# Side-chain swaps in a minibinder against a DUF2188 protein

The starting design is an 83-residue minibinder that lays two helices against the strands and loops of its target, a DUF2188 family protein from Alphaproteobacteria. Every structure and binding outcome here is computed, not measured.

Target sequence: MARAQYFVVLHEGQWKIKHNDKHYGPYQTQKAAIKEAVDTAHKAGKQGHDAQVLVQGENNQFRTEWTYGNDPYPPKG

Starting design: MLRRIINILERIIDKLFSLMVKTINKALDIVEKILGGSSLLPRAEDKAMVFVANQFARVIVRLLKIVRRLKREEERERRRRHQ

Modelled complex:
């Protein structure tokens, strides 16, 4: 199965999810965008994809937020 | 005009995301070939993915911030014309 990465980014002053060539959103907060990205990645993982969520953080960096098969669903917090 | 610059930057950002994803997937393919079946595989894949993403982030996130600034200026100009 193909890999799927979902990037939570601040685009146009709004939190959005970038997957392939598409944006989803906007979302009111980073937390809301992360929740939706994790839900989407979980569905992709159940379909057999190696799915991960990365989040735009401070210092112009991405961080791994959630990986299907390695992190609990629903996520703690 | 600002809209044209914004559109060019958005296309560049999209291309950089595409290249980042392709590079990540190549790196993960290599890691999986070396460590397939190992208990170390999930950690190695996370590290490889973050390493690649952070190389691209230096440019991608800067461009995202520039686009945000330009969009705010475009909106400011629109509001002045409607007063």

On binder helix 1, Phe17, Met20 and Val21 gather around target Phe7, while Asn25, Leu28, Asp29 and Glu32 meet target Arg3. Helix 2 runs across target Gln52, Leu54 and the stretch from Asn60 to Thr64, reaching His11 and Glu12. Each mutant makes one swap in the binder and is compared with the best design so far, from which it is built.

## p.Asp46Asn

Q: What does removing a charge from helix 2 with p.Asp46Asn do?

A: Predicted binding is essentially unchanged. Asp46 only grazes target Thr64 and Thr67, whereas Asn46 rests against Thr64 and hydrogen-bonds to it. The added bond brings no evident benefit, and the swap is not kept.

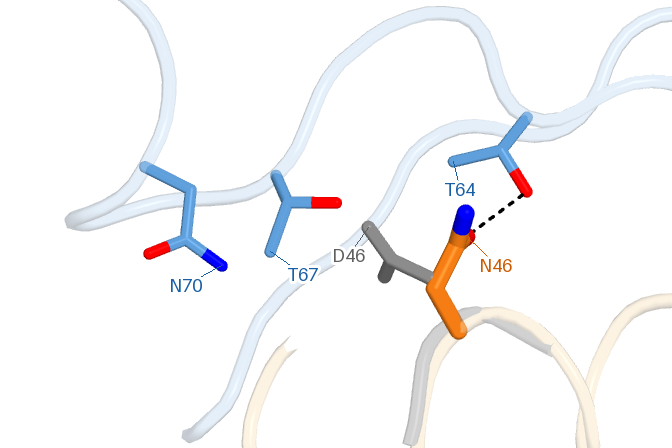
The p.Asp46Asn site, with the old side chain gray, the new one orange, and target Thr64, Thr67 and Asn70 blue. Dashes in these pictures mark polar contacts in a single prediction; a bond that most other predictions lack is treated as absent in the text.

## p.Asn25Met

Q: How does p.Asn25Met on helix 1 fare?

A: Predicted binding is greatly reduced. Asn25 lies against target Arg3, with a backbone hydrogen bond there, and also hydrogen-bonds to target Gln5. The mutant cannot be placed reliably, perhaps because long, nonpolar methionine cannot stand in for a compact amide.

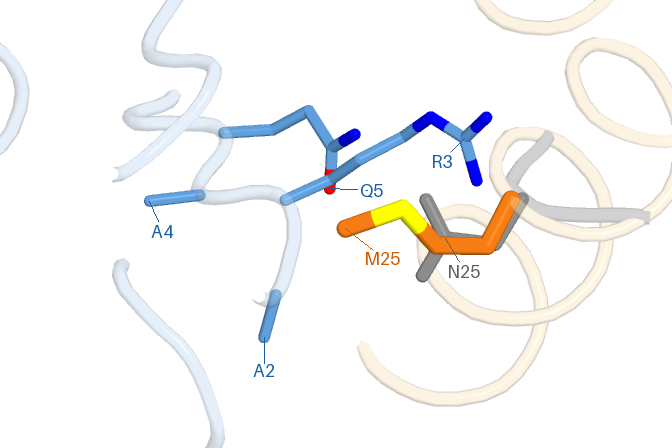
The p.Asn25Met mutant laid onto the earlier design's pose, beside target Arg3 and Gln5.

## p.Phe17Leu

Q: What follows when p.Phe17Leu takes a ring off helix 1?

A: The swap is expected to hurt badly. Phe17 nestles among target Phe7, Val9, Lys18 and Phe62, and with leucine no dependable arrangement emerges. A broad aromatic face probably fills this patch in a way that leucine cannot.

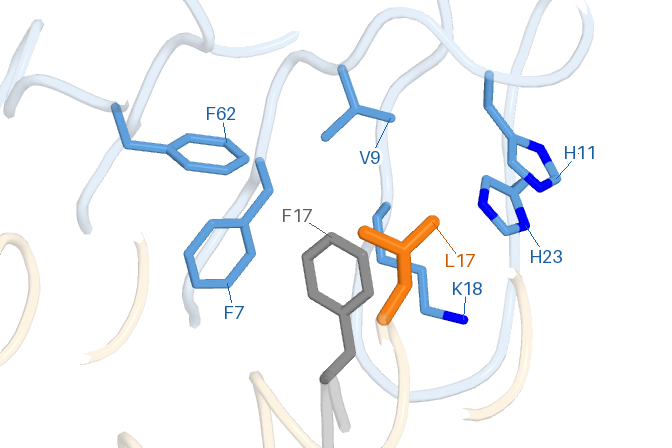
The p.Phe17Leu site with target Phe7, Val9, Lys18 and Phe62.

## p.Ala57Gly

Q: What is the effect of p.Ala57Gly on helix 2?

A: Predicted binding stays about the same. Ala57 sits against target Phe62, while glycine only skims that ring and target Asn60. The methyl group seems to contribute little, and alanine stays for this round.

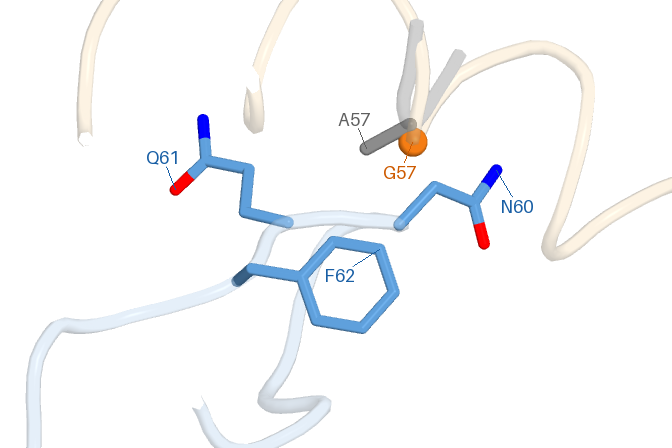
The p.Ala57Gly site with target Asn60, Gln61 and Phe62.

## p.Lys65Gln

Q: What about p.Lys65Gln, farther along helix 2?

A: This mutant leaves predicted binding roughly unchanged and is set aside. Lys65 hydrogen-bonds to target Asn60, which the shorter glutamine hardly reaches. That bond appears dispensable, possibly because water competes well for such polar groups.

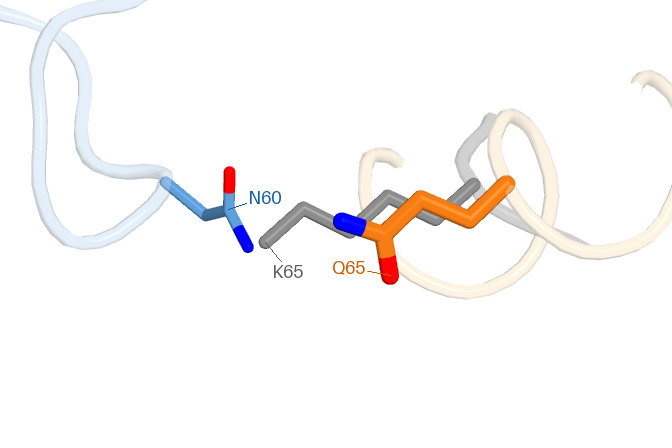
The p.Lys65Gln site with target Asn60.

## p.Ala57Asn

Q: What happens when p.Ala57Asn adds an amide to helix 2?

A: Predicted binding is greatly improved, making this the best design so far. Asn57 keeps alanine's contact with target Phe62 and adds a hydrogen bond to the backbone of target Asn60, which may anchor the helix.

The interface also resettles. Binder Ile24 meets target Phe7, binder Val50 meets target Arg63, and binder Asn54 hydrogen-bonds to target Gln61. Meanwhile binder Phe17 leaves target Val9 and Phe62, and binder Met20 also leaves Phe62. The gain may reflect this whole shift.

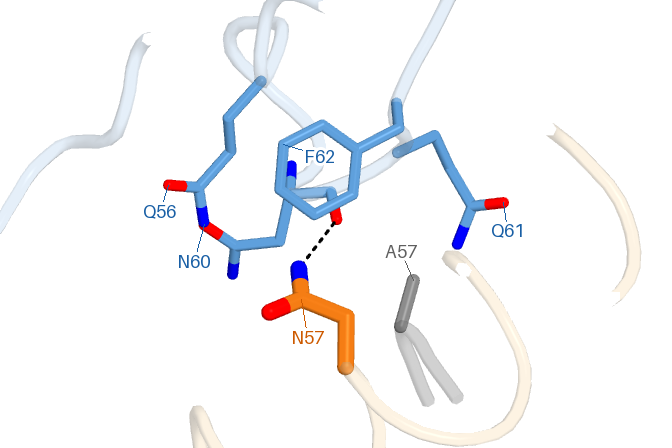
The p.Ala57Asn site with target Gln56, Asn60, Gln61 and Phe62.

## p.Leu28Asp

Q: With Asn57 in the binder, what does p.Leu28Asp on helix 1 do?

A: It sharply reduces predicted binding. Leu28 leans on target Arg3, and the mutant finds no convincing placement. Although aspartate could pair with arginine's charge, the nonpolar contact that leucine offers seems to matter more.

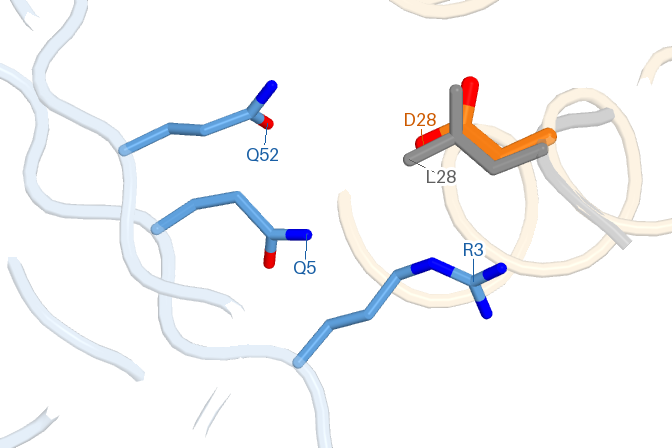
The p.Leu28Asp site with target Arg3, Gln5 and Gln52.

## p.Met49Thr

Q: How does helix 2 take the smaller, polar side chain of p.Met49Thr?

A: Predicted binding is about level, so methionine stays. Met49 contacts target Gln52 and Leu54; threonine still touches Leu54 and hydrogen-bonds to Gln52, apparently an even trade. Elsewhere, binder Pro42 reaches target Asn70 and binder Leu64 leaves target His11.

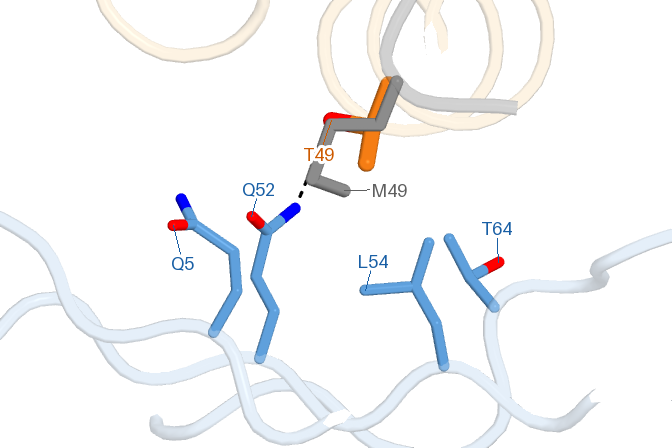
The p.Met49Thr site with target Gln52 and Leu54.

## p.Met49Ile

Q: And p.Met49Ile at the same position?

A: Here predicted binding is reduced. Isoleucine keeps target Leu54 but loses Gln52, which methionine and threonine both engage. That may explain the cost, though binder Asp46 picks up a hydrogen bond to Gln52, and binder Val21 also parts from target Phe7.

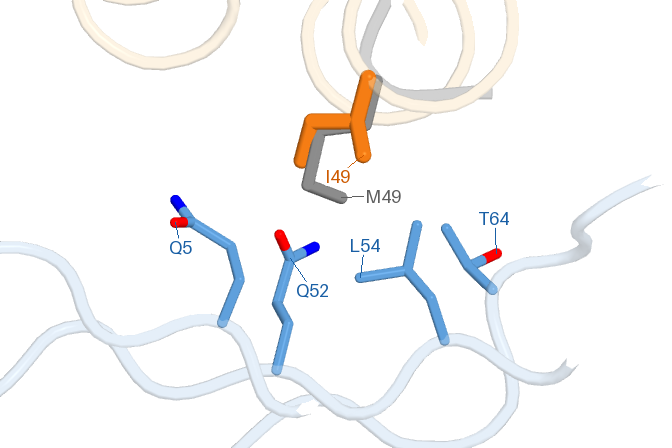
The p.Met49Ile site with target Gln52 and Leu54.

## p.Leu64Glu

Q: What comes of putting an acid on helix 2 with p.Leu64Glu?

A: The swap is expected to help, and it joins Asn57 in the best design so far. Leu64 rests on target His11, whereas Glu64 merely brushes target Leu10 and His11. These contacts do not explain the gain; glutamate may simply suit a position at the rim of the interface.

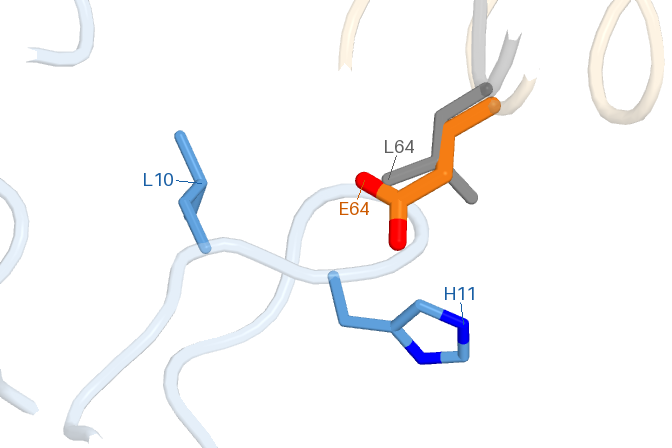
The p.Leu64Glu site with target Leu10 and His11.

## p.Val50Asp

Q: How does p.Val50Asp, another acid on helix 2, turn out?

A: Predicted binding is strongly reduced. Like valine, aspartate lies against target Arg63, and it adds hydrogen bonds to the backbone and side chain of target Thr64, while binder Pro42 meets target Asn70. Stripping water from the carboxylate may cost more than those bonds repay.

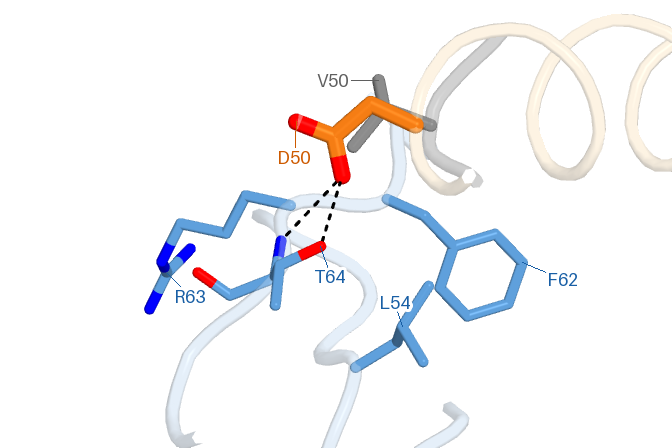
The p.Val50Asp site with target Arg63 and Thr64.

## p.Met49Tyr

Q: What does an aromatic ring bring in p.Met49Tyr?

A: It brings a large reduction in predicted binding. Tyrosine retains methionine's contacts with target Gln52 and Leu54, and also touches and hydrogen-bonds to target Gln5. Binder Pro42 and Asp46 gain contacts, but binder Asn25 no longer lies against target Arg3. Since Asn25 also bonds to Gln5, the ring may be intruding on its site.

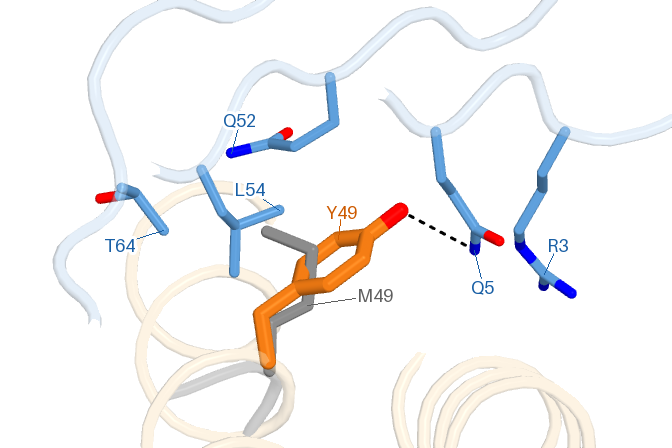
The p.Met49Tyr site with target Arg3, Gln5, Gln52 and Leu54.

## p.Leu28Val

Q: What if p.Leu28Val shortens a helix 1 side chain while keeping it nonpolar?

A: This is expected to hurt severely. Valine still touches target Arg3, but the backbone hydrogen bond between that residue and binder Asn25 disappears. Leucine's reach may help hold this end of the target in position.

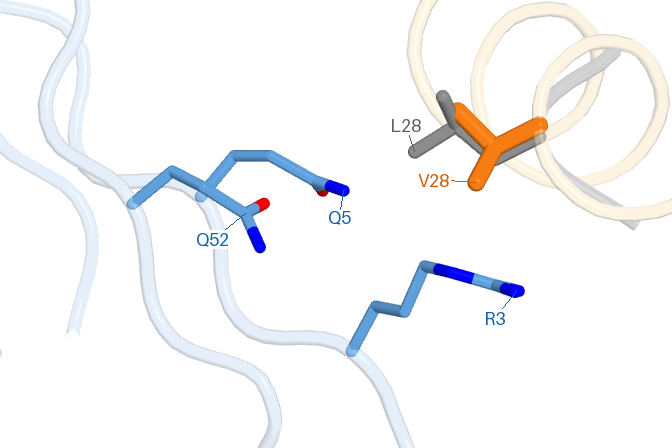
The p.Leu28Val site with target Arg3, Gln5 and Gln52.

## p.Ile24Val

Q: How does trimming a carbon from helix 1 with p.Ile24Val play out?

A: The mutant has reduced predicted binding. Ile24 presses against target Phe7, while valine loses the ring and only grazes target Gln5. The extra carbon probably provides the reach needed for hydrophobic contact.

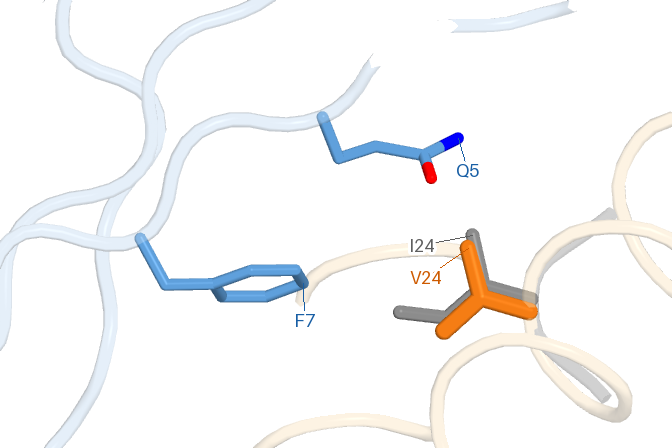
The p.Ile24Val site with target Gln5 and Phe7.

## p.Glu32Asp

Q: What results from p.Glu32Asp, a shorter acid on helix 1?

A: Predicted binding is reduced. Either acid forms a salt bridge with target Arg3, and aspartate even avoids glutamate's closeness to the like charge of target Asp50. The contacts leave this result unexplained.

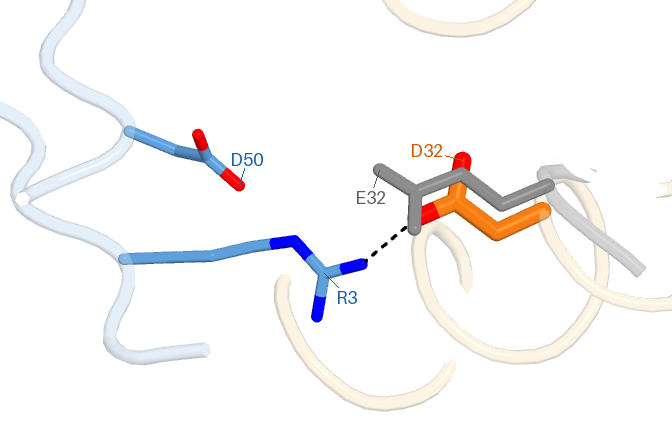
The p.Glu32Asp site with target Arg3 and Asp50.

## p.Leu28Phe

Q: How does the larger side chain of p.Leu28Phe compare?

A: Predicted binding is greatly reduced. Phenylalanine keeps the contact with target Arg3 and adds target Gln52, so no lost contact accounts for it. Taken with aspartate and valine, this suggests that leucine's particular shape matters.

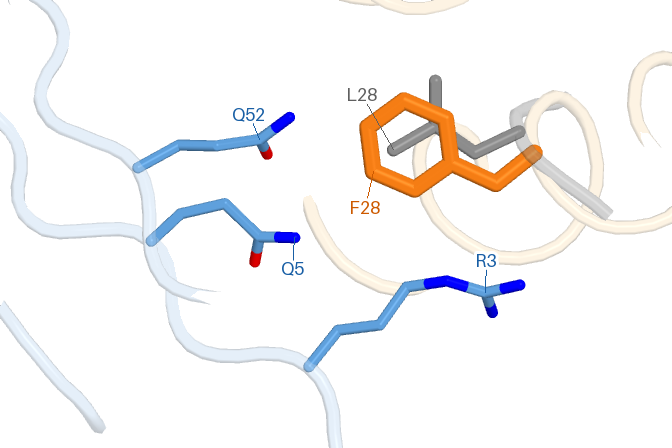
The p.Leu28Phe site with target Arg3, Gln5 and Gln52.

## p.Phe17Ser

Q: What does a small, polar side chain do in p.Phe17Ser?

A: It is expected to hurt a great deal. Phe17 lies against target Phe7 and Lys18; serine instead hydrogen-bonds to Lys18 and touches target Asp21. Binder Asp14 loses its salt bridge to Lys18 and approaches the like-charged Asp21, while binder Val21 leaves Phe7. As the leucine mutant suggests too, the ring probably organizes this patch.

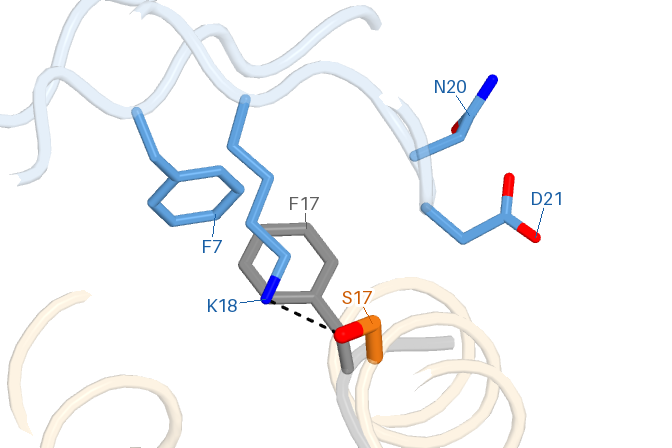
The p.Phe17Ser site with target Phe7, Lys18 and Asp21.

## The final design

The best design overall carries p.Ala57Asn and p.Leu64Glu. Its predicted binding is greatly improved over the start, and its interface is modelled with confidence.

Final sequence: MLRRIINILERIIDKLFSLMVKTINKALDIVEKILGGSSLLPRAEDKAMVFVANQFNRVIVRLEKIVRRLKREEERERRRRHQ

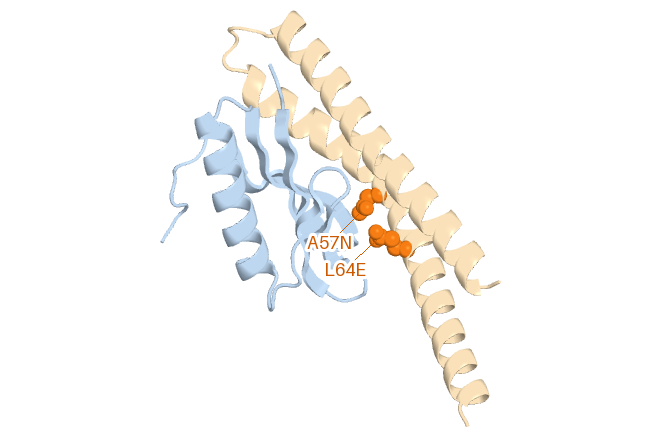
The final complex, with the target pale blue, the binder pale orange, and binder Asn57 and Glu64 as orange spheres.

## What this target wants from a binder

On helix 1, the predictions favor aromatic Phe17 and full-length Ile24 against target Phe7. Around target Arg3 and Gln5, they favor the binder's Asn25 amide, the shape of Leu28, and glutamate over aspartate at position 32.

On helix 2, they favor Asn57, which reaches the backbone of target Asn60, along with nonpolar Val50 and glutamate over leucine at position 64. Binder position 49 accepts methionine or threonine, both of which engage target Gln52 and Leu54, and positions 46 and 65 tolerate the amides tried.

The predictions argue against shrinking binder residue 17, 24 or 32, replacing Asn25 or Leu28, or placing aspartate at 50 or isoleucine or tyrosine at 49. An added hydrogen bond is not enough in itself: it seems to improve predicted binding only where the side chain also fits its surroundings.